# Substitutions in an antibody Fv against a DUF2188 protein

Target, a DUF2188 domain-containing protein from Gammaproteobacteria: MSPASTSPSLTPGEARTECVGYLALIWVGTRLPLKVLTSAAGHYIGTIDNEGPVSRESIEYFPSDEAATHALATGAWTQRLHP

Starting Fv: VH: QVQLPESGPRLVKPSETLSLTCSVSGESGIHSRKAYTWIRQHPGKGLEWIGNIARTGITEYSPSLKTRLTISIDTSKNQFYLRLNSATAADTAVYYCARHPIFPFVPDRNRPGFDVWGQGTTVTVSS VL: DIVMTQSPLSLPVTPGEPASISCRSSQSLLSDDGNQALDWYLQKPGQSPQLLIYLASKRASGVPDRFSGSGSGTYFTLKISRVEAEDVGVYYCMQALQLPYTFGQGTKVEIK

The site included a hydrophobic helical stretch of the target (L23 to V28), the acidic D49 and E51, the run from P53 to R56, and P83. The heavy chain made most of the contacts. Residues are numbered sequentially along each chain, not by an antibody scheme.

All structures and effects came from comparing computed models of the complex, and none was measured. Each mutant was built on, and compared with, the working design, the best so far.

## Heavy-chain S32N and I58V, light-chain A96G

Heavy-chain S32 grazed target W27 and V28, heavy-chain I58 lay against target I26 and W27, and light-chain A96 made no lasting contact.

The substitutions were predicted to be harmless, with no clear gain, and were not kept. Heavy-chain N32 packed on target V28, and V58 preserved the isoleucine's contacts. A hydrogen bond to the target P53 backbone passed from heavy-chain R33 to R109.

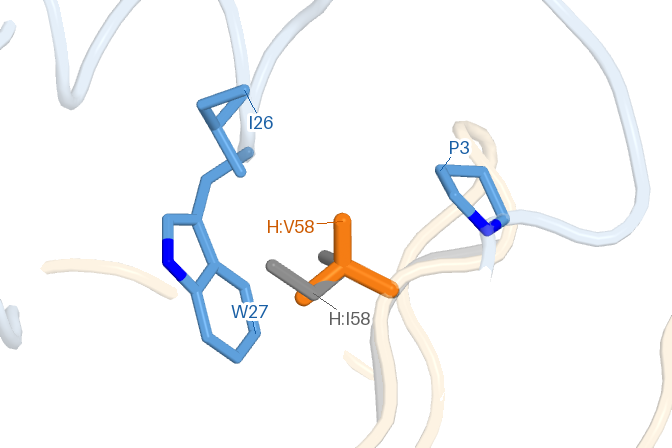
Heavy-chain I58V beside target I26 and W27, with the old side chain gray, the new one orange and target residues blue. Only one of the repeated predictions is pictured each time, with dashes for its possible hydrogen bonds; the discussion ignores those that don't recur across predictions.

## Heavy-chain T56Y, I102F and P104A

Heavy-chain T56 hydrogen-bonded to the target I26 backbone and packed along I26 to V28. Heavy-chain I102 touched target W27 and P83, while P104 had no regular partner.

This mutant was far less likely to bind, by the model, and was dropped. It could not be placed reliably on the target, so contacts offered no explanation. Two new aromatic rings may have crowded the helix.

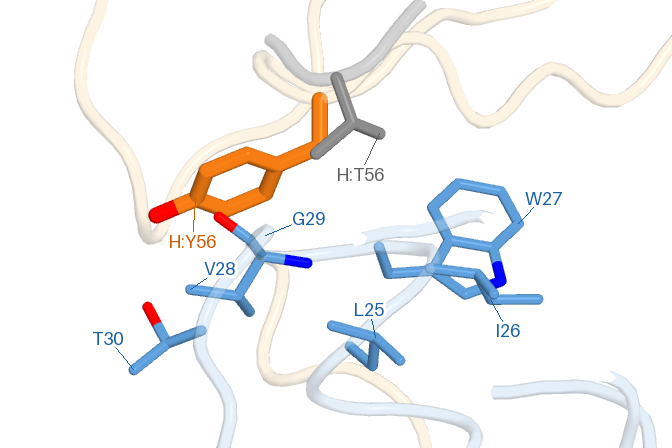
Heavy-chain T56Y laid onto the earlier pose, near target L25 to T30.

## Heavy-chain S32N and P107G

Heavy-chain S32 skimmed target W27 and V28, and P107, in CDR-H3, rested on target S39 and Y44.

The pair was predicted to stabilize the complex, and this mutant became the working design. Heavy-chain N32 packed on target V28. G107 made little contact, but heavy-chain D108 and R109 gained hydrogen bonds to the backbone of target A40 and P53, respectively. Glycine may have freed the loop to settle, although neither substitution was tested alone.

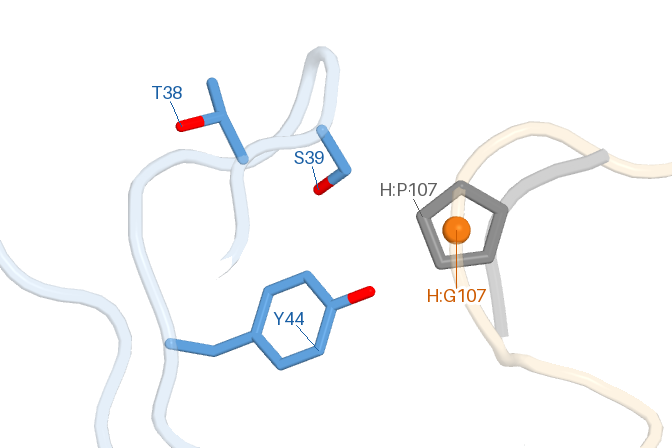
Heavy-chain P107G near target T38, S39 and Y44.

## Heavy-chain T56Y, I102V and G107F

In the working design, heavy-chain T56 packed on target P8, I26 and V28 and retained its backbone hydrogen bond. Heavy-chain I102 bridged target W27 and P83, and G107 brushed target S39 and Y44.

The result was a much poorer predicted binder and was set aside. Heavy-chain Y56 shifted to target V28 and G29 without the hydrogen bond, and V102 fell short of target P83. Heavy-chain F107 found no partner, and D108 left target S39 and A40. The damage was probably shared among these sites.

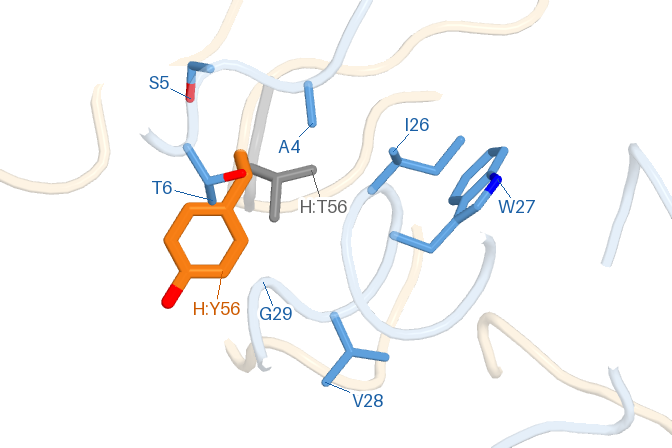
Heavy-chain T56Y near target I26 to G29.

## Heavy-chain T56I, G107W and D108V

Heavy-chain T56 bonded to the target I26 backbone, G107 lay loosely by target S39 and Y44, and D108 held target S39 and A40.

The model predicted strong destabilization of the complex, so the working design stayed. Heavy-chain I56 packed on target I26 and W27 but had no hydroxyl to donate a hydrogen bond. Heavy-chain W107 made no stable contact, V108 moved to target G52 and P53, and R109 lost its bond to target P53. Added hydrophobic surface apparently did not repay the lost hydrogen bonds.

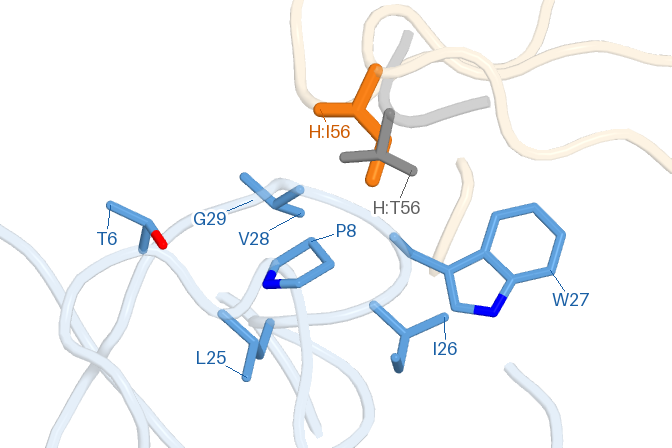
Heavy-chain T56I near target P8 and I26 to V28.

## Heavy-chain N52E, A54V and F103S

Heavy-chain N52 grazed target W27, and A54 packed on it. Heavy-chain F103 sat among target L23, W27, V28, V54, S55 and P83.

These substitutions were predicted to be very harmful and were discarded. Heavy-chain V54 still met target W27, but E52 and S103 had no steady partners, and V106 slipped off target V54 and S55. Removing the ring from a largely hydrophobic pocket was the likeliest cause, though it was not isolated.

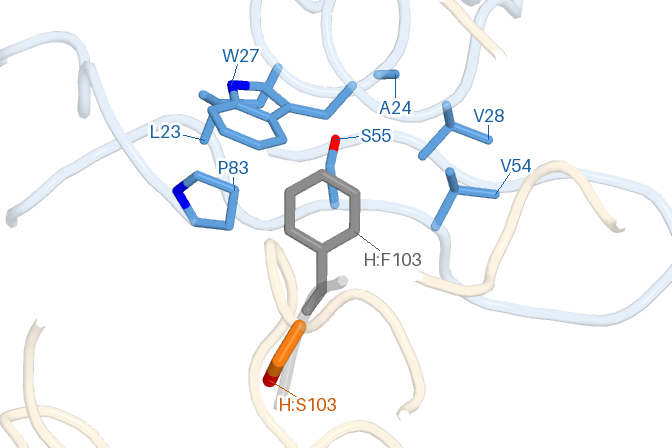
Heavy-chain F103S among target L23, W27, V28, V54, S55 and P83.

## Heavy-chain E60M, F103W and D108L

Heavy-chain E60 leaned on target W27, F103 occupied the pocket, and D108 engaged target S39 and A40.

By the model, binding became much less likely, and the mutant was not kept. Heavy-chain M60 and W103 preserved their predecessors' contacts. Heavy-chain L108, however, only brushed target P53, and the hydrogen bonds from positions 108 and 109 were gone. That loss may have been responsible, though the larger ring could also have fitted poorly.

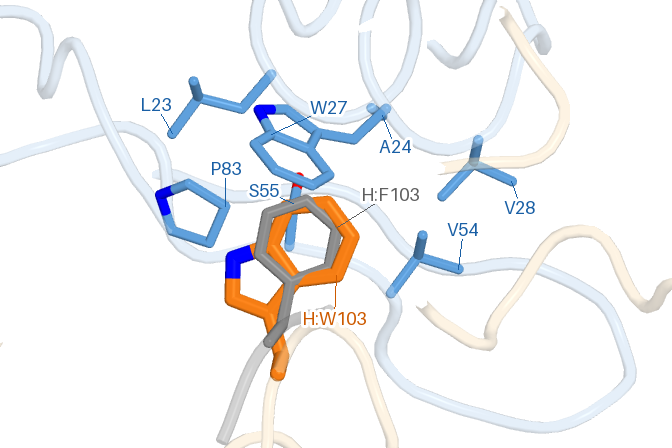
Heavy-chain F103W among target L23, W27, V28, V54, S55 and P83.

## Heavy-chain I58F and I102R

Both heavy-chain isoleucines touched target W27, with I58 also on target I26 and I102 on target P83.

A large destabilization was predicted, leaving the working design unchanged. The new side chains reached the same target residues, so their contacts did not explain it. Elsewhere, heavy-chain E60 gained a hydrogen bond to target H82, while V106 left target P53 and V54. Extra bulk, or charge on a hydrophobic surface, may have displaced CDR-H3.

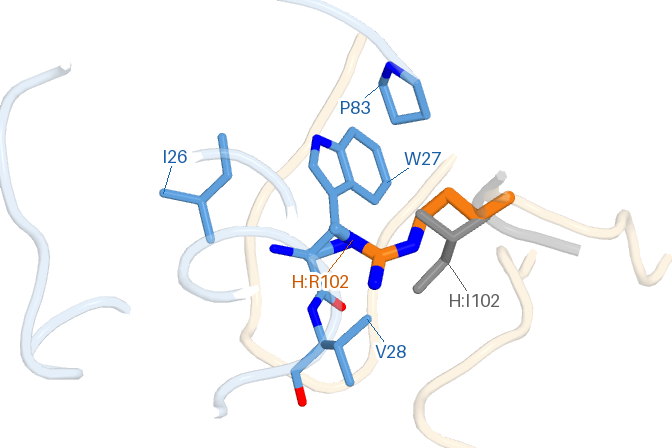
Heavy-chain I102R near target W27 and P83.

## Heavy-chain R33F and T56S

Heavy-chain R33 formed salt bridges with target D49 and E51 and bonded to the target P53 backbone. Heavy-chain T56 combined packing with its bond to target I26.

This was a poorer predicted binder and was dropped. Heavy-chain F33 packed on target V28 and V54, while R109 took over the salt bridges. Heavy-chain S56 bonded to the backbone of target I26 and W27 but lost threonine's packing. Heavy-chain D108 left target S39 and A40, so the loop's rearrangement may have carried its own cost.

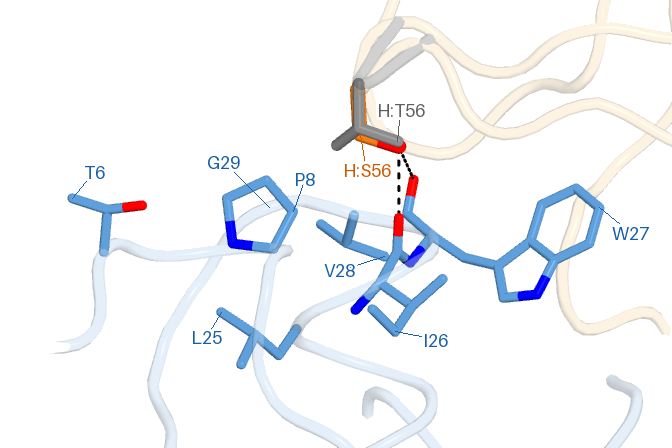
Heavy-chain T56S near target P8 and I26 to V28.

## Heavy-chain T56W and E60Y

Heavy-chain T56 fitted against target P8, I26 and V28, and E60 against target W27.

The pair was predicted to be harmful and was not carried forward. Heavy-chain W56, like tyrosine earlier, moved to target V28 and G29 and lost the backbone bond. Heavy-chain Y60 had no lasting contact, and I102 came off target P83. Large rings seemed ill suited to this side of the helix.

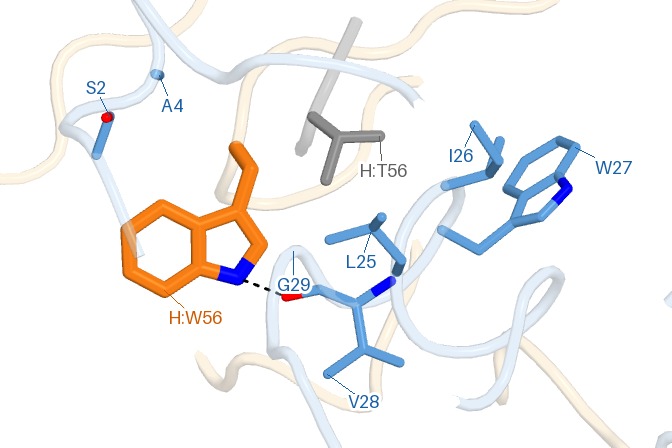
Heavy-chain T56W near target I26 to G29.

## Heavy-chain R33N and R55G

Heavy-chain R33 paired with target D49 and E51, whereas R55 had no steady contact.

The mutant was less likely to bind, by the model, and the working design stood. Heavy-chain N33 only grazed target V28 and E51, and G55 stayed clear. A short, neutral side chain could not form the salt bridges, which was the probable cost, although glycine may also have loosened CDR-H2.

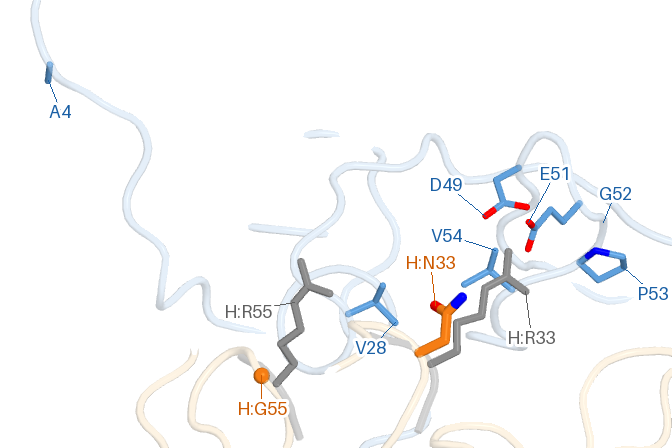
Heavy-chain R33N and R55G, with target D49, E51 and P53.

## Heavy-chain I58F, I102F and V106A

Heavy-chain I58 and I102 both packed on target W27, and V106 covered target P53 to S55.

Predicted binding was far poorer, and the mutant was set aside. Heavy-chain F58 kept its contacts, but F102 lost target W27 and P83, and A106 reached only target V54. Heavy-chain T56 and F103 both left target V28. Packing had thinned on helix and strand alike, which plausibly explained the drop.

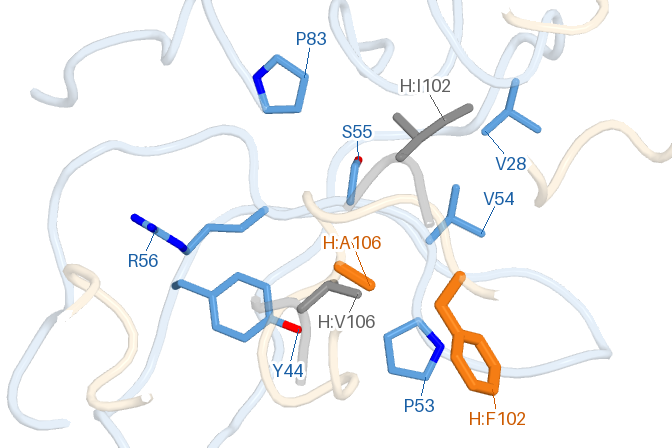
Heavy-chain V106A and I102F, with target P53 to R56 and P83.

## Heavy-chain E60L, I102R and R111V

Heavy-chain E60 and I102 lay on target W27, with I102 also on target P83. Heavy-chain R111 skimmed target P53.

The model found these substitutions highly harmful, and they were discarded. The Fv shifted on the target: heavy-chain R102 bonded to the target P53 backbone, L60 met target M1, and V111 had no partner. Heavy-chain A54 and T56 lost target W27 and I26, respectively. As before, arginine may have been a poor match for the hydrophobic site of I102.

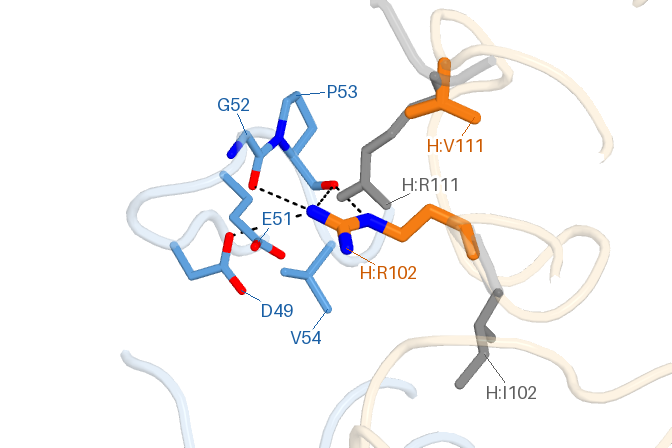
Heavy-chain I102R and R111V near target P53, with the old binder laid onto the new pose.

## Heavy-chain N32W, N52A and R109L

Heavy-chain N32 packed on target V28, N52 brushed target W27, and R109 packed on target P53 and bonded to its backbone.

These changes were predicted to destabilize the complex and were not kept. Heavy-chain W32 reached no new partner, A52 lost touch, and L109 kept the packing without the hydrogen bond. That missing bond may have mattered, despite a new one from heavy-chain E60 to target H82.

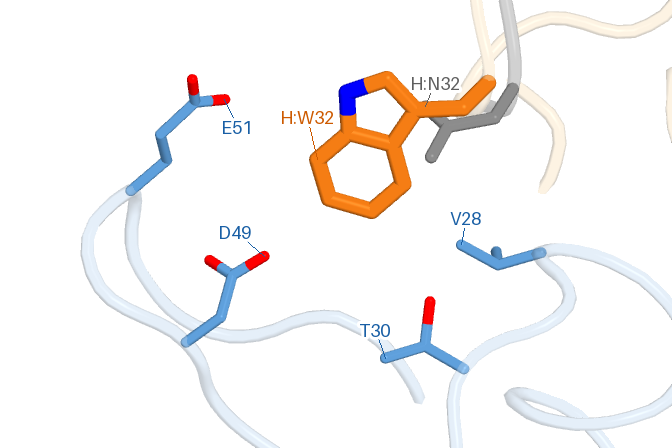
Heavy-chain N32W near target V28 and T30.

## Light-chain D32S, G34L and A60F

Light-chain D32 formed a salt bridge with target R56. Light-chain G34 and A60 had no stable contacts.

The mutant was a better predicted binder and became the working design. Light-chain S32 held target R56 by a hydrogen bond, L34 packed on target A41, and F60 stayed away from the target. Heavy-chain R109 switched its backbone bond from target P53 to E51. The new leucine packing was a plausible source of the gain, but the three substitutions were never separated.

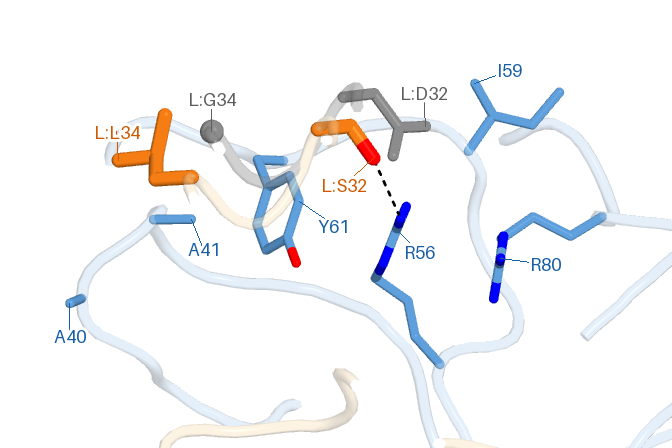
Light-chain D32S and G34L near target A41 and R56.

## The final design

The best design carried heavy-chain S32N and P107G with light-chain D32S, G34L and A60F. It was a better predicted binder than the start, with a confidently modelled interface.

Final Fv: VH: QVQLPESGPRLVKPSETLSLTCSVSGESGIHNRKAYTWIRQHPGKGLEWIGNIARTGITEYSPSLKTRLTISIDTSKNQFYLRLNSATAADTAVYYCARHPIFPFVGDRNRPGFDVWGQGTTVTVSS VL: DIVMTQSPLSLPVTPGEPASISCRSSQSLLSSDLNQALDWYLQKPGQSPQLLIYLASKRFSGVPDRFSGSGSGTYFTLKISRVEAEDVGVYYCMQALQLPYTFGQGTKVEIK

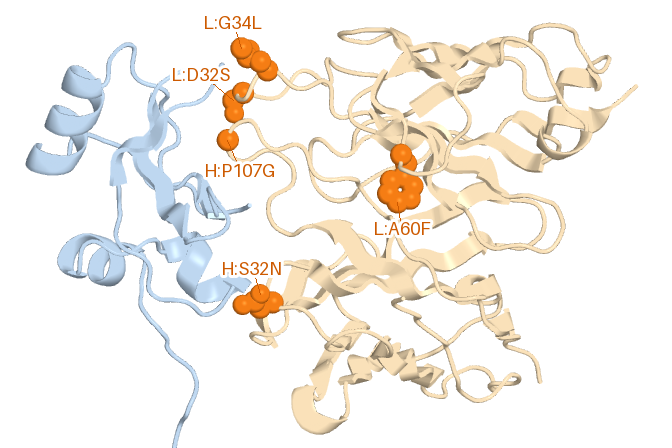
The final complex, with the target pale blue, the binder pale orange and the changed side chains as orange spheres.

## What this target wants from a binder

Because substitutions always came in groups, preferences at single positions remained inferences.

The predictions favored close hydrophobic packing around target W27, with heavy-chain F103 in the pocket, I102 reaching target P83, and A54 and I58 alongside. Heavy-chain V106 covered target P53 to S55. At heavy-chain 56, threonine supplied both compact packing and a hydroxyl for the target I26 backbone.

Around this core, the model favored a positive heavy-chain R33 facing target D49 and E51. It also favored a flexible heavy-chain G107, followed by polar D108 and R109 bonding to the target backbone. In the light chain, serine at 32 sufficed for target R56, and leucine at 34 extended the interface to target A41.

The predictions argued against large rings at heavy-chain 56 or 107, replacing I102 or F103, removing the charge at 33, and exchanging the hydrogen-bonding side chains at 108 and 109 for hydrophobic ones.